Scientist: The target is the bromodomain of zebrafish tyrosine-protein kinase BAZ1B: RKKDVELQKCEEILQKIMKFRHSWPFREPVSAEEAEDYQDVITSPMDLTTMQGKFKSSEYHSASDFIEDMKLIFSNAEEYNQPSSNVLTCMSRTEEAFVELLQKS

The starting minibinder is: ERERERRLSPDLWTLSRFVKYLAERMESGEYDEEDEEEAESIMEAVSDEAIEELAARFPRLPPAVREAMRRARRKAERLRAQ

The predicted pose of the binder on its target:
Amino acid sequence: RKKDVELQKCEEILQKIMKFRHSWPFREPVSAEEAEDYQDVITSPMDLTTMQGKFKSSEYHSASDFIEDMKLIFSNAEEYNQPSSNVLTCMSRTEEAFVELLQKS
Amino acid sequence: ERERERRLSPDLWTLSRFVKYLAERMESGEYDEEDEEEAESIMEAVSDEAIEELAARFPRLPPAVREAMRRARRKAERLRAQ
């Protein structure tokens, strides 16, 4: 099916983003040990490992659903972190890599 | 205390994620000068309090990661002294 091919491409993109040098801030859920106030500020957490789990659980039904989660990672980072922070620099580089991968698929 | 935690949490998040990343880079043999430069940038930006809290919460960091973070901290301290 056409949607199965699109989702397979999305899963491949996710794997590449997981290995991208600058995605290190976004690879796992933020724990209370790392940031005790995180869930007070961010109401809809998302991370790359959770997205991998959603592929395994067949929770993505379109490329749009996948892209929405990736954008959520970036908007959460922007909401939680100060401008010019190392995390936001990583976000910008990861977003650029993500957009490039989407254009090639 | 809540004010301290709010100030500390973004820096601690950044540090805990980065040290895990460095450990992975060193284990795979891919650690390089760009990783060292990023460590320097992070240690320049985060508070000394967050650095001390990282050591308290994550005492089992690999020795190579600990040494890389010490080098980065020393360079950040030199930049602040200028």
């Amino acid at each position: 099916r056409k949607k199965d091919v699109e989702l397979q491409k999305c899963e491949e993109i996710l794997q590449k983003i997981m290995k991208f040098r600058h995605s290190w801030p976004f690879r796992e859920p933020v724990s209370a040990e790392e940031a005790e106030d995180y869930q007070d500020v961010i109401t809809s957490p998302m991370d790359l490992t959770t997205m991998q789990g959603k592929f395994k659980s067949s929770e993505y039904h379109s490329a749009s659903d996948f892209i929405e989660d990736m954008k959520l990672i970036f908007s959460n980072a922007e909401e939680y972190n100060q401008p010019s922070s190392n995390v936001l620099t990583c976000m910008s580089r990861t977003e650029e890599a993500f957009v490039e991968l989407l254009q090639k698929s | 205390e809540r004010e301290r935690e709010r100030r500390l949490s973004p820096d601690l998040w950044t540090l805990s994620r980065f040290v895990k990343y460095l450990a992975e880079r060193m284990e795979s043999g891919e650690y390089d000068e760009e990783d060292e430069e990023e460590a320097e940038s992070i240690m320049e930006a985060v508070s000394d309090e967050a650095i001390e809290e990282l050591a308290a919460r994550f005492p089992r960091l690999p020795p190579a990661v600990r040494e890389a973070m010490r080098r980065a901290r020393r360079k950040a301290e030199r930049l602040r002294a200028q």

Colleague: All the structures and outcomes here come from computation, not from experiment.

Scientist: What does swapping binder Pro10 to Gln do to complex formation?

Colleague: It is predicted to leave it about the same, so the starting design remains our template. In the first helix, Gln keeps proline's contact with target Tyr80 and adds a hydrogen bond to its backbone. Binder Trp13 and Ser16 lose hydrogen bonds to target Glu34, which may cancel the gain.

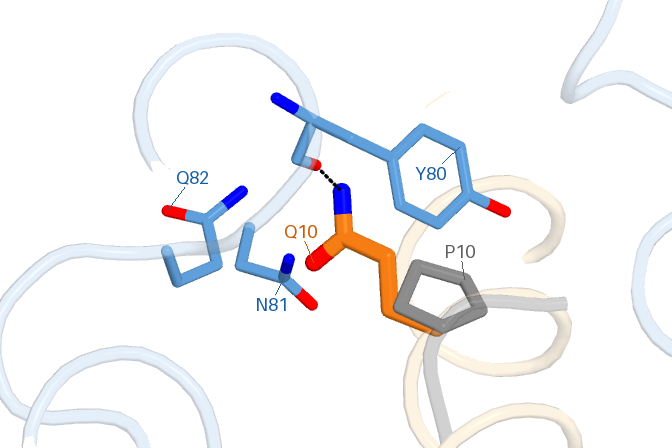
Pro10 to Gln, with the old side chain gray, the new one orange, and target Tyr80, Asn81 and Gln82 blue. Here and below, any dashes link polar atoms that lie close in one sampled model; the text counts only contacts that most of the models share.

Scientist: Does Phe18 to Thr disrupt the binder's association with the target?

Colleague: Yes, predicted association is weakened. Phe18, in the first helix, rests against target Trp24, which the smaller Thr hardly reaches. Losing that aromatic packing is the likely cost, though a salt bridge to target Arg27 also goes.

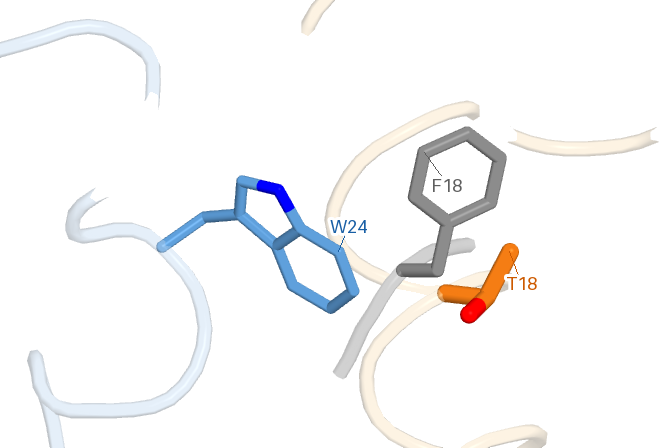
Phe18 to Thr beside target Trp24.

Scientist: Can the Ser9 to Ala variant out-bind the template?

Colleague: No, it ties in the predictions. Either small side chain sits against target Ala35 from the first helix, suggesting that the serine hydroxyl adds little.

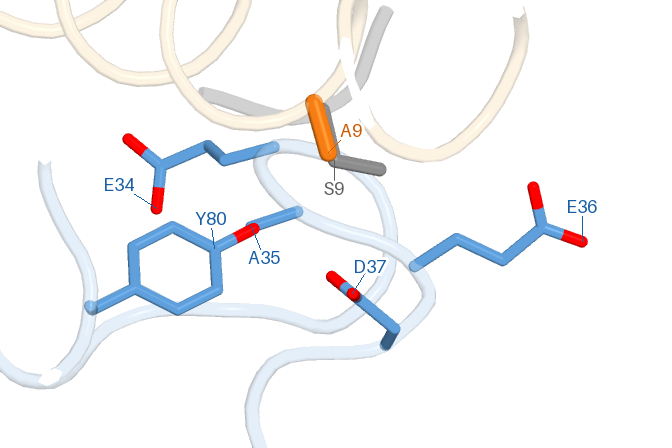
Ser9 to Ala near target Glu34, Ala35 and Asp37.

Scientist: Tell me what Ser9 to Arg does to affinity.

Colleague: It lowers predicted affinity sharply. Arg trades target Ala35 for a salt bridge with target Asp37, while binder Pro10 leaves target Tyr80 and hydrogen bonds to target Glu34 and Arg21 disappear. Accommodating the long side chain may unsettle more than the new charge pair repays.

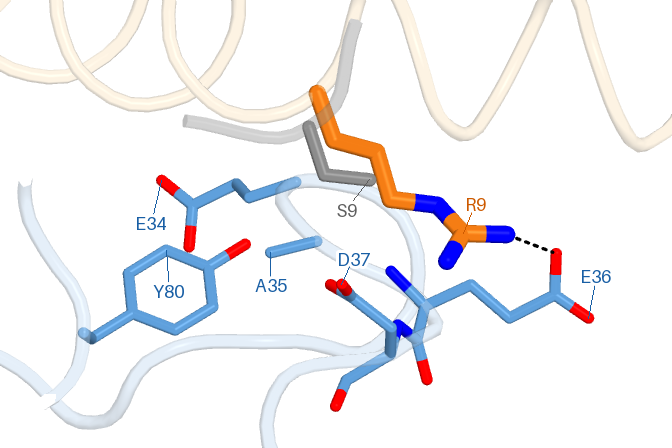
Ser9 to Arg near target Ala35, Asp37 and Tyr80.

Scientist: If Phe58 to His goes into the binder, is the complex more or less stable?

Colleague: More stable, as modelled, and this variant becomes the template. Neither residue at this loop position touches the target steadily. Binder Glu5 is no longer close to the like-charged target Glu36, but contacts with target Ala35 and Glu34 are also lost, so the interface offers no clear explanation.

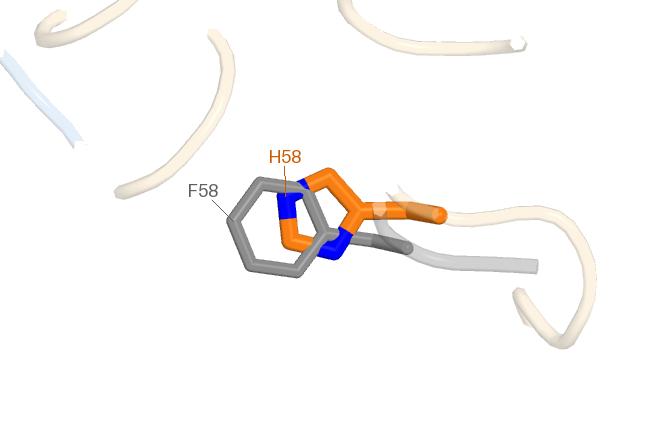
Phe58 to His, with no target residue near enough to draw.

Scientist: Do Pro10 to Gln and Arg17 to Lys together impair binding?

Colleague: No, they improve predicted binding, and both join the template. Gln10 again bonds to the backbone of target Tyr80. Lys17, in the first helix, keeps arginine's salt bridge to target Glu34, its packing against Trp24 and Pro25, and its bonds to the Glu28 and Pro29 backbones, though not the Pro25 bond. Gln10 alone tied earlier, which hints at Lys or the pairing, but that was on a different template.

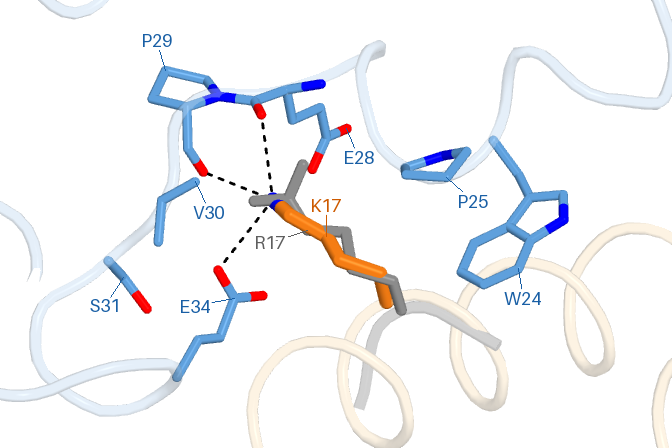
Arg17 to Lys among target Trp24, Pro25, Glu28, Pro29 and Glu34.

Scientist: Predict the effect of Glu38 to Met on complex formation.

Colleague: It is expected to be essentially unaffected, so Glu stays. In this template, Glu38 of the second helix only grazes target His22, Trp24 and Cys90. Met settles against Trp24, a reasonable partner for a nonpolar chain, but brings no evident benefit.

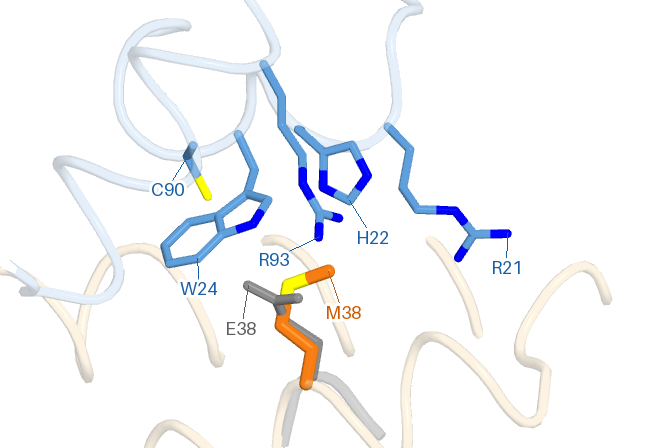
Glu38 to Met near target His22, Trp24 and Cys90.

Scientist: Does Gln10 to Gly with Glu38 to Gln disrupt association?

Colleague: Yes, computed association suffers. Gly gives up the hydrogen bond and most of the contact with target Tyr80, while Gln38 gains packing and a hydrogen bond with target Trp24. Glycine's missing side chain and poor helix propensity could be responsible, but neither swap is isolated.

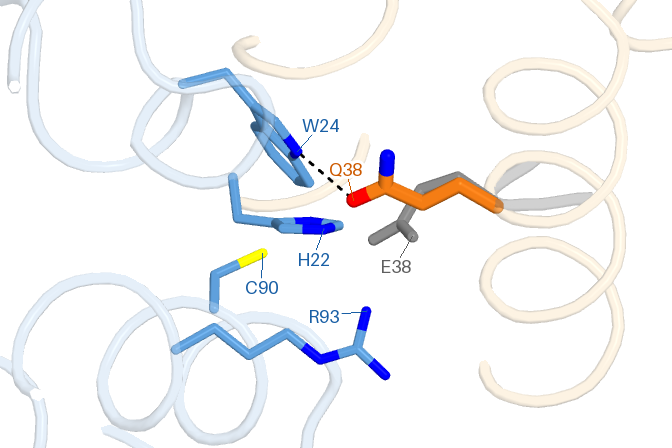
Glu38 to Gln near target His22, Trp24 and Cys90.

Scientist: Can a variant with Gln10 to Arg and Ile42 to Glu out-bind the template?

Colleague: No, it is predicted to fall far short. Arg10 lies along target Tyr80, Asn81 and Gln82 without glutamine's backbone bond. In the second helix, Ile42 packed against target Trp24 and Asn86, whereas Glu only hydrogen-bonds to Asn86. Replacing nonpolar cover with a charge is plausibly costly, though either swap may contribute.

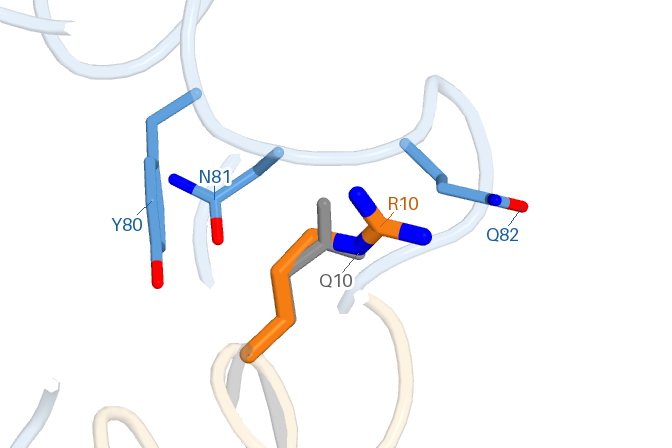
Gln10 to Arg beside target Tyr80, Asn81 and Gln82.

Scientist: What does Ser9 to Val do to affinity?

Colleague: It lowers the expected affinity. Ser9 now only brushes the target, while Val presses against target Ala35, and binder Trp13 shifts from target Tyr38 toward Glu34, Ala35 and Val87. Given the Ala and Arg variants, this position seems to prefer a very small residue.

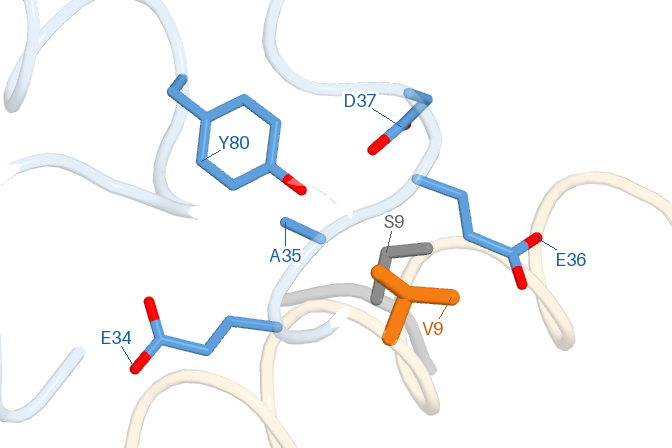
Ser9 to Val near target Glu34, Ala35 and Asp37.

Scientist: With Trp13 to Tyr and Tyr21 to Leu, is the complex more or less stable?

Colleague: About equally stable in the predictions, so neither is kept. Both lie in the first helix. Tyr13 retains target Val30, Tyr80 and the backbone bond to Glu34, exchanging Tyr38 and Asn81 for Val87. Leu21 leans on target Trp24 as Tyr did. Both may preserve enough packing, or their effects may offset.

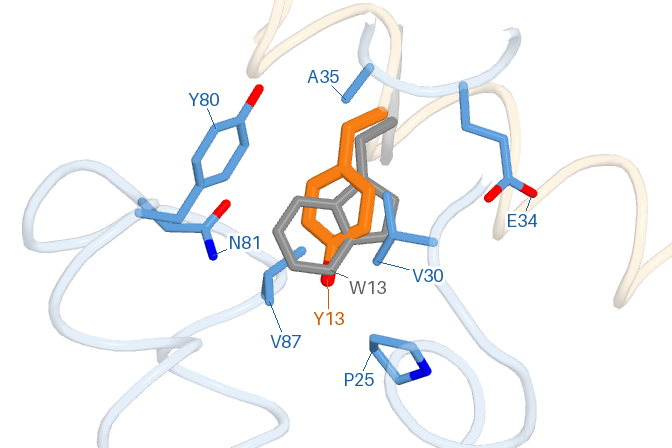
Trp13 to Tyr among target Val30, Glu34, Tyr80 and Val87.

Scientist: Does Gln10 to Asp impair binding?

Colleague: Yes, predicted binding is impaired. The shorter Asp leaves target Tyr80 and hydrogen-bonds instead to target Asn81 and the Gln82 backbone. Those bonds apparently cannot make up for the lost Tyr80 contact, or for the cost of drawing a charge out of water.

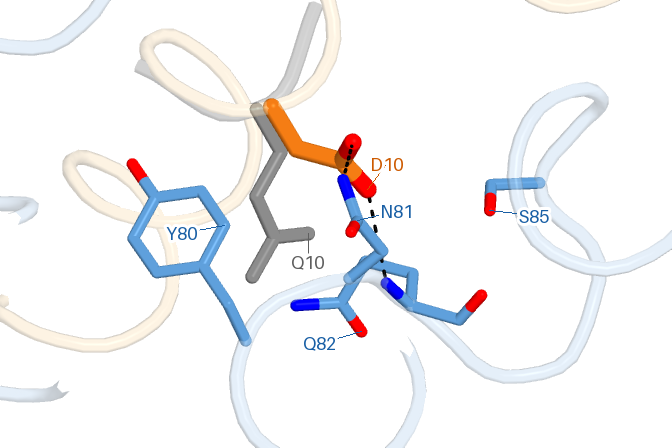
Gln10 to Asp beside target Tyr80, Asn81 and Gln82.

Scientist: What is the outlook for complex formation with Phe18 to Glu and Arg25 to Glu?

Colleague: It is predicted to be strongly disfavored. In the template, Phe18 meets target Trp24, and Arg25, further along the helix, sits near the like-charged target Arg21. The variant has no reliable modelled placement, so its contacts are unknown. Losing the aromatic ring may outweigh any relief of repulsion, consistent with the Thr18 variant, but the swaps cannot be separated.

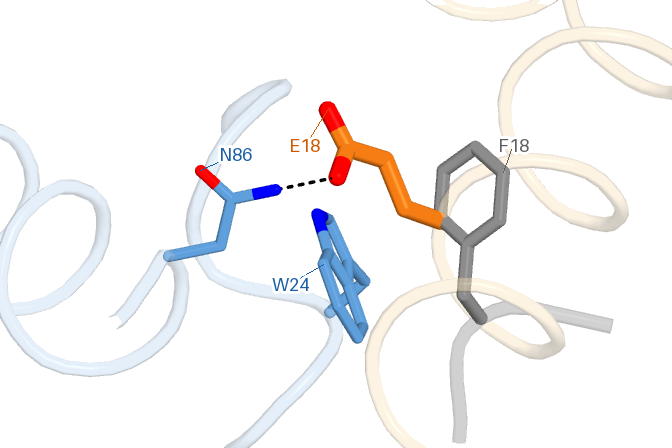
Phe18 to Glu with target Trp24 and Asn86.

Scientist: Do Arg6 to Tyr and Arg57 to Tyr disrupt association?

Colleague: Yes, modelled association weakens. Arg6 in the first helix and Arg57 in the third form salt bridges with target Asp37 and Glu36, respectively. Tyr6 merely rests on Asp37, while Tyr57 bonds to target Ser31 and touches Glu33 and Glu34. This acidic target loop probably prefers positive partners, though each swap's share is unclear.

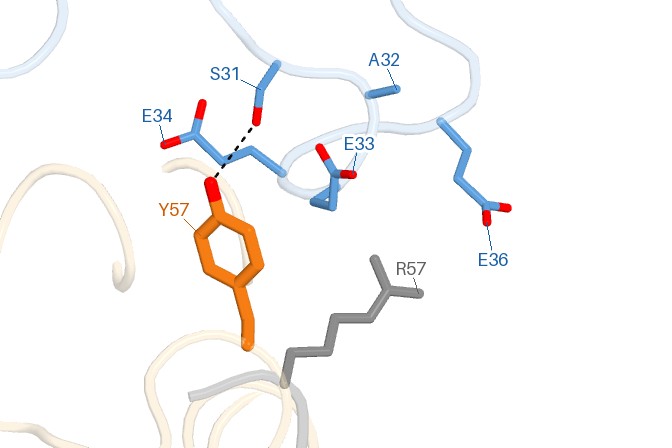
Arg57 to Tyr near target Ser31, Glu33, Glu34 and Glu36.

Scientist: Can the Ser41 to Leu variant out-bind the template?

Colleague: No, its predicted binding falls short. Ser41, in the second helix, hydrogen-bonds to target Asn86. Leu has no side-chain group for that bond and scarcely meets Asn86, so a small polar residue seems better suited.

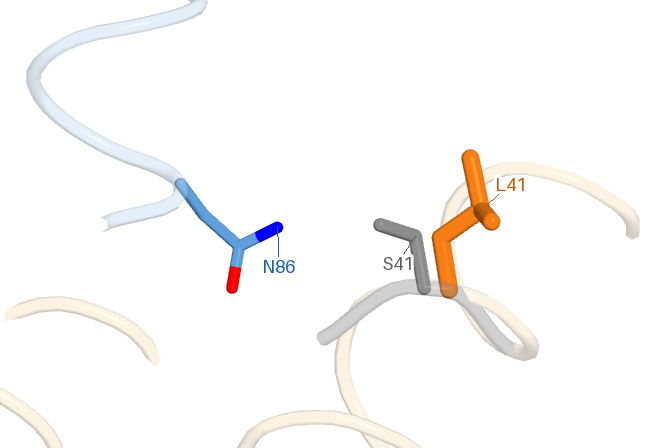
Ser41 to Leu beside target Asn86.

Scientist: Tell me what Trp13 to Phe with Lys17 to Arg does to affinity.

Colleague: Computed affinity is about unchanged, and the template stands. Phe13 contacts target Val30, Glu34 and Val87, but lacks tryptophan's Tyr38, Tyr80 and Asn81 contacts and its backbone bond to Glu34. Arg17 keeps the salt bridge and regains the bond to the target's Pro25 backbone. A tie could conceal opposing effects.

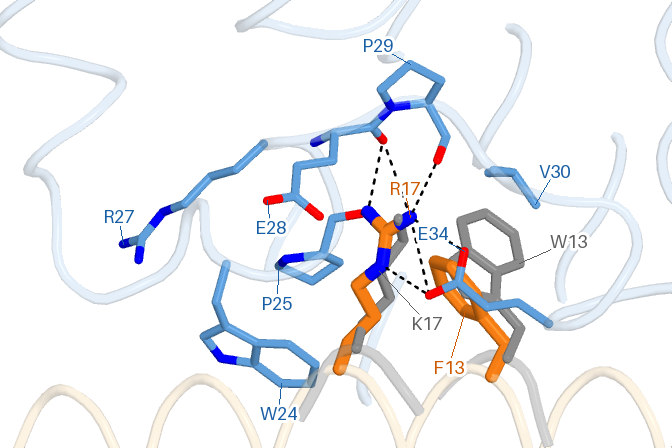
Lys17 to Arg and Trp13 to Phe, with target Trp24, Pro25, Val30 and Glu34.

Scientist: If only Trp13 to Phe goes in, is the complex more or less stable?

Colleague: More stable, by prediction, and it becomes the template. Phe keeps target Val30, Tyr80 and the Glu34 backbone bond, trading Tyr38 and Asn81 for the nonpolar Ala35 and Val87. Binder Gln10 gains contact with target Asn81 and a hydrogen bond to Gln82. The smaller ring may fit more snugly. The previous variant differs only at binder position 17, so Lys appears preferable to Arg alongside Phe13.

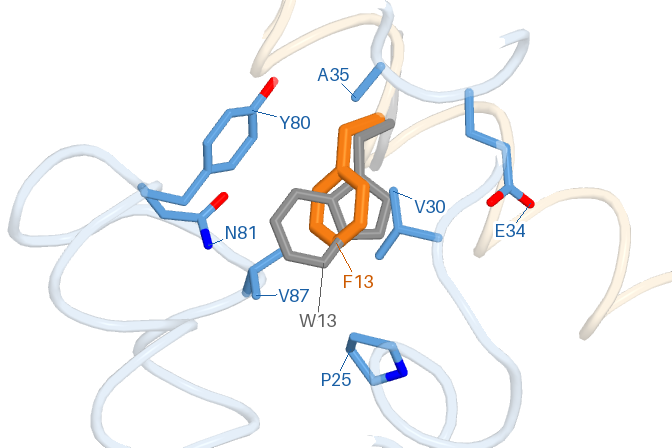
Trp13 to Phe among target Val30, Ala35, Tyr80 and Val87.

Scientist: Which design is best overall?

Colleague: The one carrying Pro10 to Gln, Trp13 to Phe, Arg17 to Lys and Phe58 to His. It has a confidently modelled interface and is predicted to bind far better than the start: ERERERRLSQDLFTLSKFVKYLAERMESGEYDEEDEEEAESIMEAVSDEAIEELAARHPRLPPAVREAMRRARRKAERLRAQ

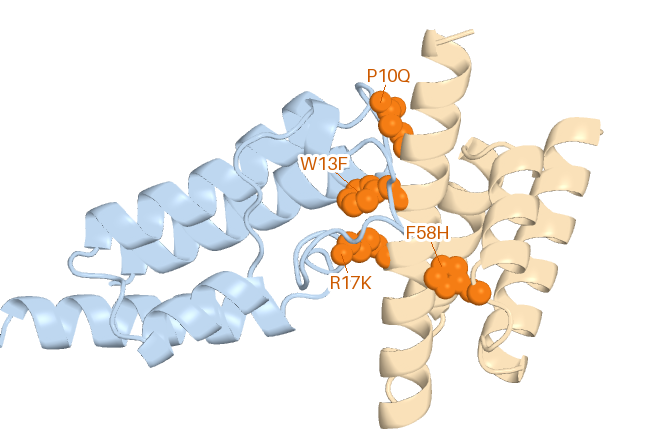
The final complex, with the target pale blue, the binder pale orange and the changed side chains as orange spheres.

Scientist: What does this target want from a binder?

Colleague: The predictions favor a first helix with Gln10 bonding to the backbone of target Tyr80, and Phe13 nestled among target Val30, Ala35, Tyr80 and Val87. Binder Lys17 supplies a positive charge for target Glu34 and hydrogen bonds for the nearby backbone.

They also favor nonpolar cover for target Trp24, provided by binder Phe18, Tyr21 and Ile42, a small polar residue at binder position 41 for target Asn86, and positive side chains facing the target's acidic loop. Binder Asp32, Glu34 and Asp35 pair with target Arg21, though no variant tests them. Binder His58 helps for reasons the contacts leave open.

They argue against Val or Arg at binder position 9, giving up the target Tyr80 contact from position 10, and putting small polar or acidic residues in place of the nonpolar packing around target Trp24. A new salt bridge or hydrogen bond may not pay if it displaces contacts that already fit.